# Nanobody variants against a FeoA domain protein

The target is a FeoA domain superfamily protein from Gammaproteobacteria.

Target sequence: MVASADFSEILPIMNASAITKTLWSLQAGDAVRVIGFDDSLPERYRVRLEEFGFHPGENVECLMTPGLGAPKLYRVSNTVFSLDDDIASCVLVQMAVSPGAAL

Starting nanobody, numbered sequentially along its chain: ELQLVESGGGLVQAGGSLTVSCAASGDTFGINSMGWSRQAPGKERELVAEISSGGTTNYADTVKGRFTISRDNAKNTLYLQMNSLKPEDTAMYYCAATRTRGKITVTHWGQGTQVTVSG

The two are predicted to dock like this:
């Protein structure tokens, strides 16, 4: 019995802690963790988001990206947020490292 | 925060009727747009009916003339009267409340109540 070559494990490992994105950059199906908010976000929106459960450390799933600049849908627990680019571009998130999913 | 609890689901024969209810607790029920959505196994969740805070209703084509949405703001309760039920109406029925504050729109969901139409 001869094992096949396992070439996929040779890829360079990137430092995932350097990968910060905005919520607006996500596509449907993406799952991320909230890191914080950009300083340009007006305080009233930051407070409102946190009141609705949008805190640093929360897990967020991007549900839908309708296109044409329309607001995107994001889920935190049982709550769905519809956020436009003015707000979602100010929410800083961390993407998961590349998945090892079989294809 | 707004909490939604559905009730009134169950087993009913085709051609029958059923009312499902959604009790809301927390603030501001009367200013929310409210609605019912349903999800059958293996299918995406779909909007069934909605009612604005001002009472304007909208229905999916598949339920028009058979289902009636209503709200009682004094009791913080949303209703869906379902008549002439068909096997394809079998689904988990979810209550939703939508509110906009500034540029932020938030939808709260309940846990769902199962409706099963046999026939």
């Amino acid at each position: 019995m001869v094992a096949s070559a396992d070439f996929s494990e040779i890829l360079p490992i990137m430092n995932a802690s350097a990968i910060t994105k905005t919520l607006w950059s996500l596509q449907a199906g993406d799952a991320v963790r909230v890191i914080g908010f950009d300083d340009s976000l007006p305080e009233r929106y930051r407070v409102r988001l946190e009141e609705f459960g949008f805190h640093p450390g929360e897990n967020v799933e991007c549900l839908m990206t309708p296109g044409l600049g329309a607001p995107k849908l994001y889920r935190v627990s049982n709550t769905v947020f519809s956020l436009d680019d003015d707000i979602a571009s100010c929410v800083l998130v961390q993407m998961a490292v590349s998945p090892g999913a079989a294809l | 925060e707004l909490q939604l609890v559905e009730s009134g689901g169950g087993l009913v024969q085709a051609g029958g009727s059923l009312t499902v209810s959604c009790a809301a607790s927390g603030d501001t029920f009367g200013i929310n747009s409210m609605g019912w959505s349903r999800q059958a196994p293996g299918k995406e969740r779909e909007l069934v009916a909605e009612i604005s805070s001002g009472g304007t209703t909208n229905y999916a084509d598949t339920v028009k003339g058979r289902f009636t949405i209503s709200r009682d703001n004094a009791k913080n309760t949303l209703y869906l009267q379902m008549n002439s039920l068909k096997p394809e109406d079998t689904a988990m029925y979810y209550c939703a409340a939508t509110r906009t504050r500034g540029k932020i729109t938030v939808t709260h969901w309940g846990q769902g109540t199962q409706v099963t139409v046999s026939g």

All structures and binding effects described here are computed predictions, not measurements.

## The CDR3 strand and its neighbors

Problem 1. The starting nanobody is the first baseline. In its CDR3 loop, Thr107 forms a backbone-to-backbone hydrogen bond with target Val80. What does leucine in place of Thr107 do?

Solution. The substitution is predicted to be damaging, and no reliable bound pose emerges. Leucine has the same backbone groups, so the cause probably lies in the side chain.

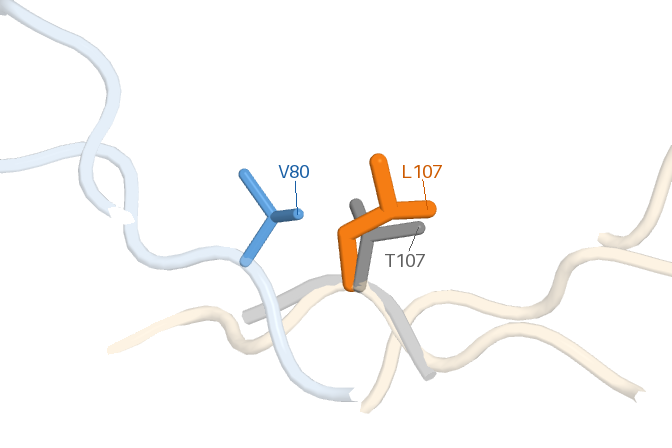
Leucine (orange) in place of Thr107 (gray), overlaid on the baseline pose, with target Val80 in blue. Here and below, any dashes link polar atoms that lie close in one sampled model; the text follows the consensus of the predictions, so the two can differ.

Problem 2. Binder Lys103 rests against target Tyr45 and forms salt bridges with Asp84 and Asp86, while binder Thr105 pairs its backbone with target Ser82. What follows from leucine in place of Lys103 and histidine in place of Thr105?

Solution. The modelled interaction gets weaker, and the binder's placement is uncertain. Removing a positive charge beside the aspartates is a plausible cost, but the two substitutions cannot be judged separately.

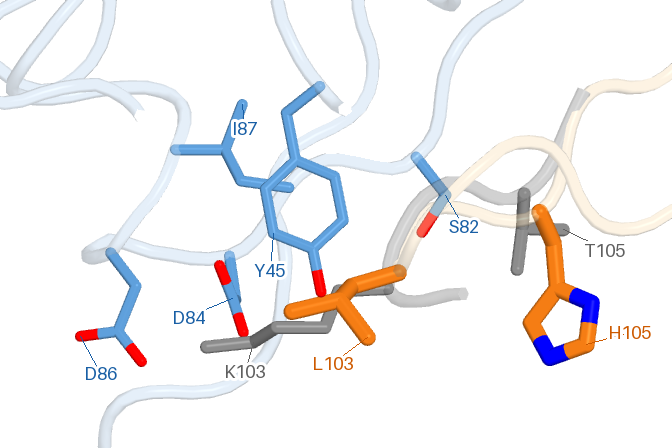
Leucine in place of Lys103 and histidine in place of Thr105, overlaid on the baseline pose near target Ser82, Asp84 and Asp86.

Problem 3. Binder Thr107 still bonds to the backbone of target Val80. How does serine in place of Thr107 fare?

Solution. It is predicted to be damaging, with no dependable pose. Serine keeps the hydroxyl but, like leucine, lacks a branch at the beta carbon. Such branching favors an extended backbone and may help threonine pair with the target strand.

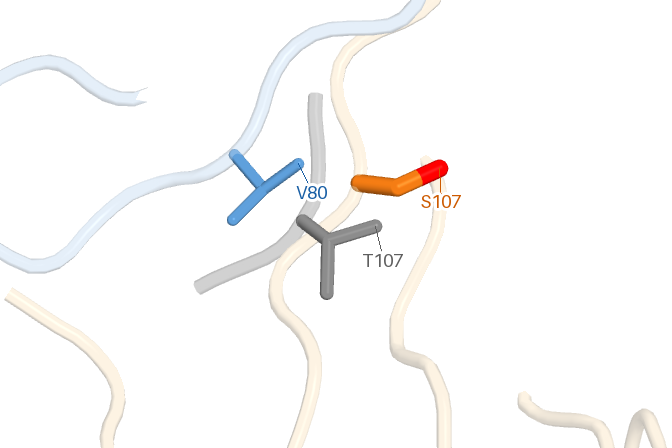
Serine in place of Thr107, beside target Val80.

## The target's helix and adjoining strand

Problem 4. Binder Arg101 lies against target Arg48 and Phe52. What is the effect of tyrosine in place of Arg101?

Solution. The modelled interaction gets much stronger, and this variant becomes the baseline. Tyr101 lies along target Arg44, Tyr45 and Arg48. Elsewhere, binder His108 gains contact with target Thr79, and binder Lys103 loses its packing against target Tyr45. The neutral ring probably relieves repulsion from Arg48 while offering the helix a broad surface.

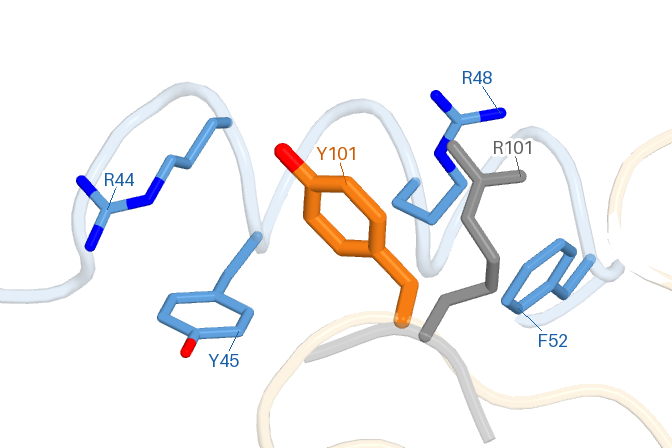
Tyrosine in place of Arg101, with target Arg44, Tyr45, Arg48 and Phe52.

Problem 5. Binder Val106 touches target Phe52 and Phe81, and binder His108 hydrogen-bonds to target Thr79. What happens with glutamate in place of Val106 and threonine in place of His108?

Solution. The pair is predicted to be severely damaging, and no convincing complex forms. Burying a charge against aromatic rings is probably costly, though the change at 108 may contribute.

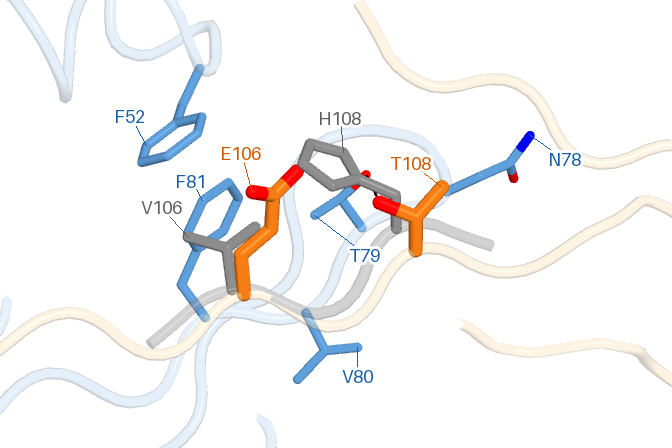
Glutamate in place of Val106 and threonine in place of His108, with target Phe52, Thr79 and Phe81.

Problem 6. Binder Tyr101 meets target Arg44, Tyr45 and Arg48, while binder Val106 meets target Phe52 and Phe81. What about lysine in place of Tyr101 with glutamine in place of Val106?

Solution. The modelled interaction gets far weaker, leaving the pose unresolved. Lysine returns a positive charge to the target's arginines, and glutamine brings a polar group to a hydrophobic patch. Either could be responsible.

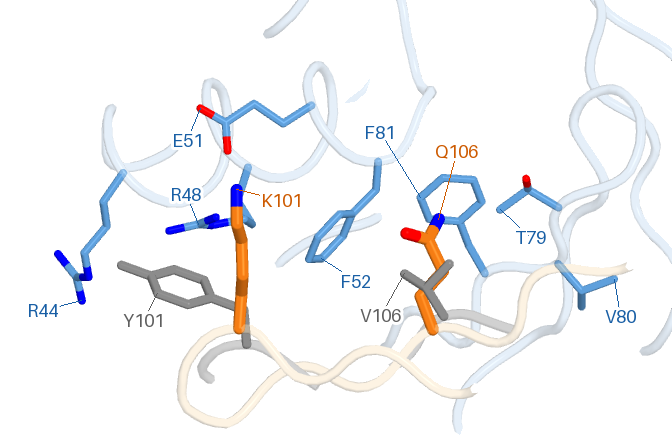
Lysine in place of Tyr101 and glutamine in place of Val106, overlaid on the baseline pose near target Arg44, Arg48, Phe52 and Phe81.

Problem 7. Binder Arg99 leans on target Phe52, and binder Ile104 sits among target Tyr45, Leu49, Phe52 and Leu83. How do tyrosine in place of Arg99 and phenylalanine in place of Ile104 fare?

Solution. Together they are predicted to be highly damaging, and the contacts cannot be assigned reliably. A rigid ring may be too large for the pocket around 104, but losing Arg99 could matter as much.

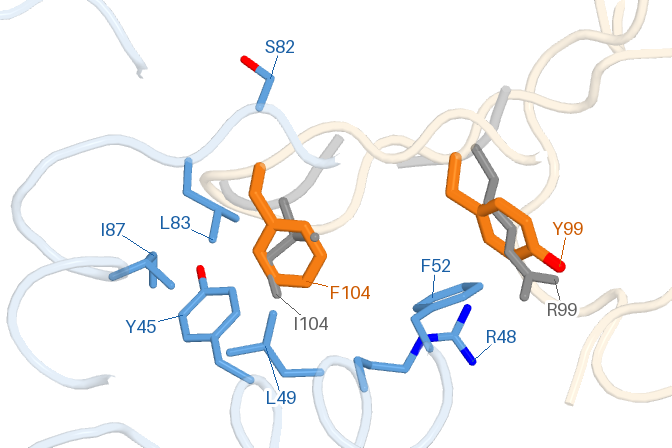
Tyrosine in place of Arg99 and phenylalanine in place of Ile104, with target Tyr45, Leu49, Phe52 and Leu83.

Problem 8. Binder Gly102 only grazes target Tyr45. What does isoleucine in place of Gly102 do?

Solution. The modelled interaction gets weaker. Isoleucine also just brushes Tyr45, while binder Tyr101 loses contact with target Arg44 and Tyr45. Glycine may permit a loop shape that positions its neighbor.

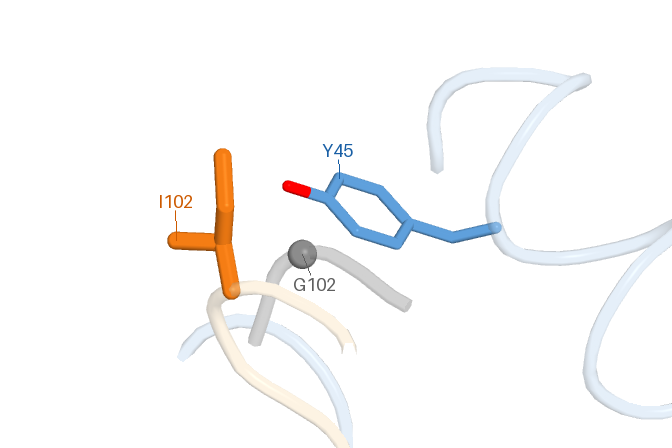
Isoleucine in place of Gly102, near target Tyr45.

Problem 9. Binder Arg99 rests on target Phe52. What follows from lysine in place of Arg99?

Solution. This is predicted to be severely damaging, with no trustworthy pose. The charge is unchanged, which suggests that arginine's reach or its flat guanidinium group matters against the ring.

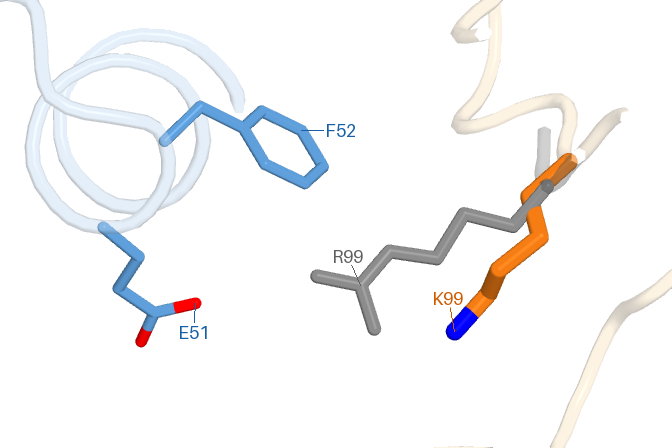
Lysine in place of Arg99, with target Glu51 and Phe52.

Problem 10. Binder Val106 contacts target Phe52 and Phe81. How does isoleucine in place of Val106 compare?

Solution. The modelled interaction gets much weaker, and the binder cannot be placed with confidence. Isoleucine is similarly hydrophobic and only one carbon larger, so space here is probably tight.

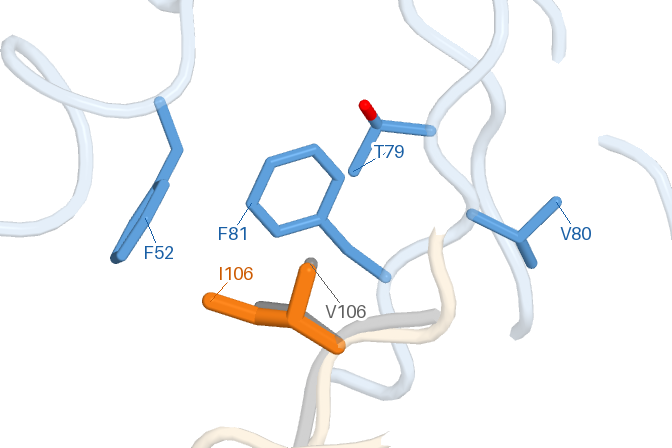
Isoleucine in place of Val106, with target Phe52 and Phe81.

Problem 11. Binder Tyr101 lies along target Arg44, Tyr45 and Arg48. What is the effect of glutamate in place of Tyr101?

Solution. It is predicted to be damaging, even though glutamate forms a salt bridge with target Arg48 and touches Phe52. Binder Lys103 gains contact with target Tyr45 and Ile87, while binder Ile104 loses target Phe52. An opposite charge apparently does not make up for the ring's broad packing.

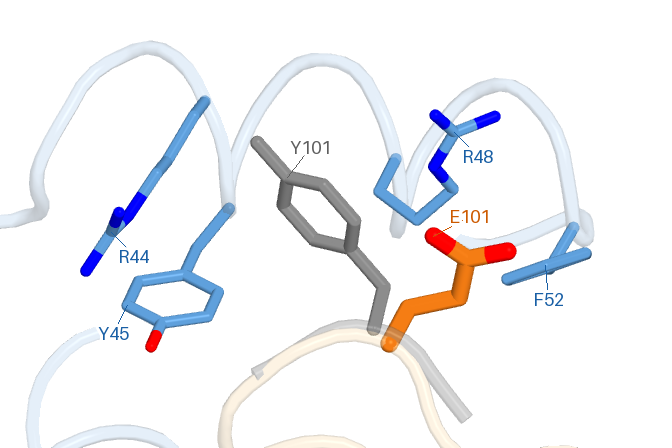
Glutamate in place of Tyr101, with target Arg44, Tyr45, Arg48 and Phe52.

## The target's acidic patch and the binder's CDR1

Problem 12. In this baseline, binder Lys103 touches target Asp86 and forms a salt bridge with it. What happens with phenylalanine in place of Lys103?

Solution. The modelled interaction gets far weaker, without a settled pose. A ring cannot form the salt bridge, so this position probably needs its charge, in keeping with the trial that included leucine here.

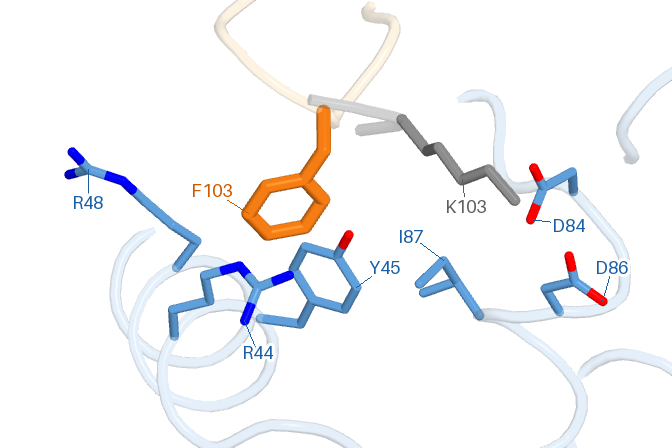
Phenylalanine in place of Lys103, with target Tyr45, Asp84, Asp86 and Ile87.

Problem 13. Binder Phe29, in CDR1, makes only glancing contact with target Arg48. What does arginine in place of Phe29 do?

Solution. The substitution is predicted to be damaging. Arg29 has no consistent target contact. Binder Thr105 gains packing against target Ser82, and binder His108 loses it against target Thr79. These shifts do not clearly explain the result.

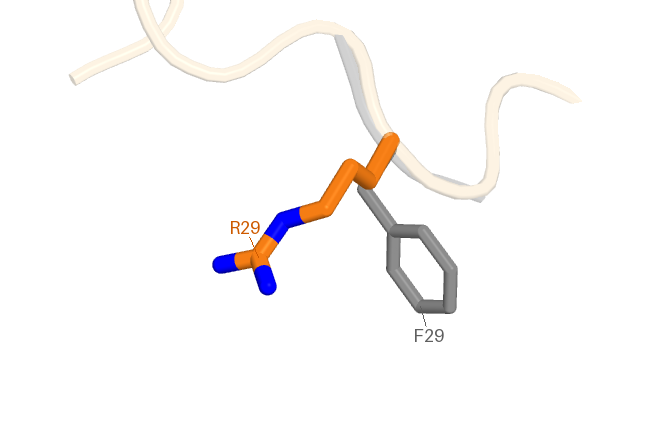
Arginine in place of Phe29, with the baseline binder overlaid on the new pose and no target residue close enough to draw.

## Around target Phe52

Problem 14. Binder Ile104 sits among target Tyr45, Leu49, Phe52 and Leu83, and binder Val106 touches target Phe52 and Phe81. What follows from valine in place of Ile104 and alanine in place of Val106?

Solution. The pair is predicted to be highly advantageous and joins Tyr101 in the baseline. Both smaller residues keep these partners, and Val104 also reaches target Ile87. Less bulk may let the loop seat more comfortably, though neither substitution can be credited alone.

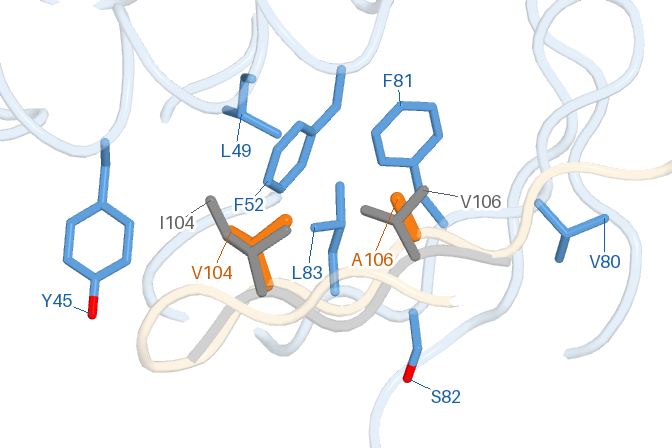
Valine in place of Ile104 and alanine in place of Val106, with target Tyr45, Leu49, Phe52, Phe81 and Leu83.

Problem 15. Binder Arg99 contacts target Phe52, and binder Thr107 pairs with the backbone of target Val80. How do isoleucine in place of Arg99 and methionine in place of Thr107 fare?

Solution. The modelled interaction gets much weaker. Those contacts persist, and binder Trp109 gains packing against target Val80. However, binder Lys103 loses contact with target Asp84, as does binder Ala106 with target Phe52. Either substitution may disturb how the loop sits.

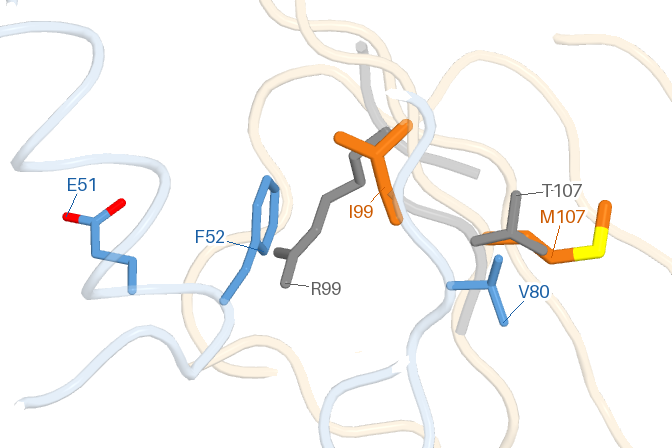
Isoleucine in place of Arg99 and methionine in place of Thr107, with target Glu51, Phe52 and Val80.

Problem 16. Binder Val104 occupies the pocket of target Tyr45, Leu49, Phe52, Leu83 and Ile87, and binder Thr105 bonds to the backbone of target Ser82. What about tyrosine in place of Val104 with lysine in place of Thr105?

Solution. The combination is predicted to be severely damaging and yields no credible pose. As with phenylalanine at 104, crowding is a reasonable guess, but neither ring is tested alone.

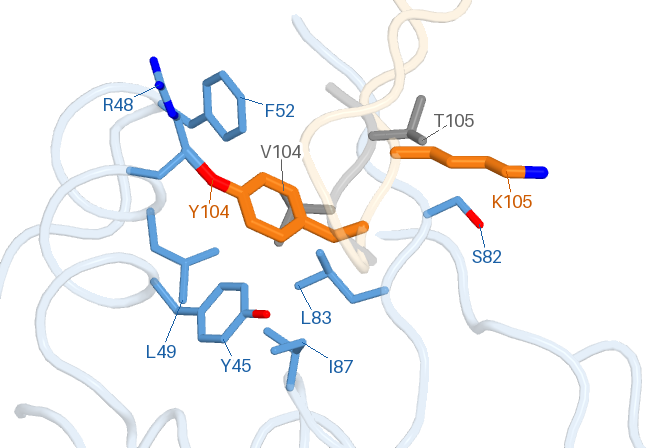
Tyrosine in place of Val104 and lysine in place of Thr105, with target Tyr45, Leu49, Phe52, Ser82 and Leu83.

Problem 17. Binder Tyr101 now touches target Arg44, Tyr45, Arg48 and Phe52. What does arginine in place of Tyr101 do in this baseline?

Solution. The modelled interaction gets weaker. Arginine keeps only Arg48 and Phe52, again bringing like charges together. Binder Val104 loses target Tyr45, and binder Lys103 trades its hydrogen bond to that residue for packing and loses target Asp84. Binder Thr105 gains packing against target Ser82, which apparently cannot offset the repulsion and the loss of the ring.

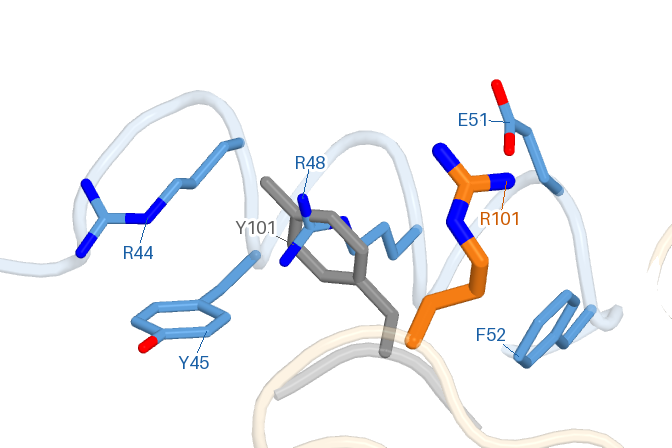
Arginine in place of Tyr101, with target Arg44, Tyr45, Arg48 and Phe52.

Problem 18. Binder Arg99 still rests on target Phe52. What is the effect of threonine in place of Arg99?

Solution. It is predicted to be highly damaging. Threonine also touches Phe52, but binder Lys103 loses contact with target Asp84. Merely reaching the ring seems insufficient, and arginine's long, flat-ended side chain may help hold the loop in position.

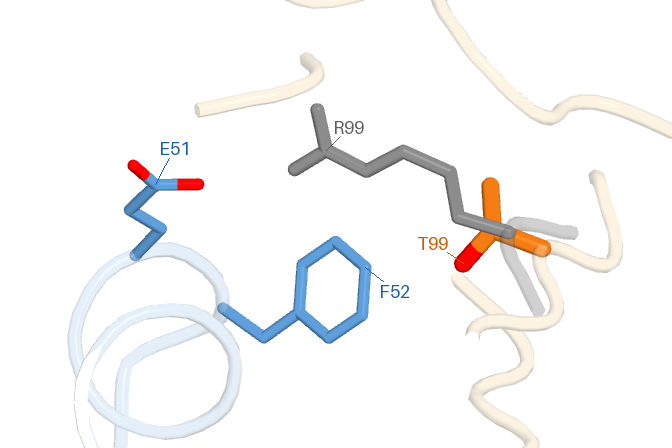
Threonine in place of Arg99, with target Glu51 and Phe52.

## The whole interface

The best design is the variant from trial 14, with tyrosine in place of Arg101, valine in place of Ile104 and alanine in place of Val106. Its modelled interaction is much stronger than that of the starting nanobody, and its interface is predicted with confidence.

Final sequence: ELQLVESGGGLVQAGGSLTVSCAASGDTFGINSMGWSRQAPGKERELVAEISSGGTTNYADTVKGRFTISRDNAKNTLYLQMNSLKPEDTAMYYCAATRTYGKVTATHWGQGTQVTVSG

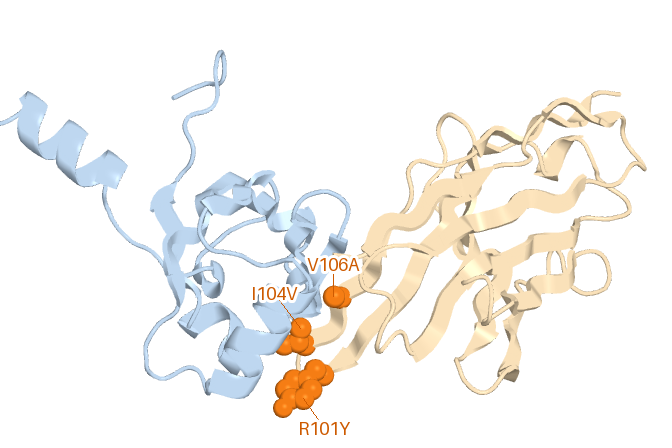
The final complex, with the target pale blue, the binder pale orange and the side chains that differ from the start as orange spheres.

The predictions favor a CDR3 that pairs with the target's strand while covering the neighboring helix. Binder Thr105, Thr107 and framework Trp109 form backbone hydrogen bonds with target Ser82, Val80 and Asn78, respectively, and binder His108 bonds to target Thr79. Even here side chains appear to matter, since threonine at 107 fares better than serine or leucine.

Elsewhere on the binder, the predictions favor arginine at 99 against target Phe52, tyrosine at 101 along the arginine-bearing helix, glycine at 102 and lysine at 103 beside target Asp86. The hydrophobic center suits small nonpolar residues, with valine at 104 and alanine at 106 supported as a pair.

They argue against a charge at 101, a ring at 103, extra bulk at 102 or 106, and replacing Arg99 even with lysine. Rings at 104 and polar residues at 106 also look unfavorable, although that evidence comes only from combined substitutions.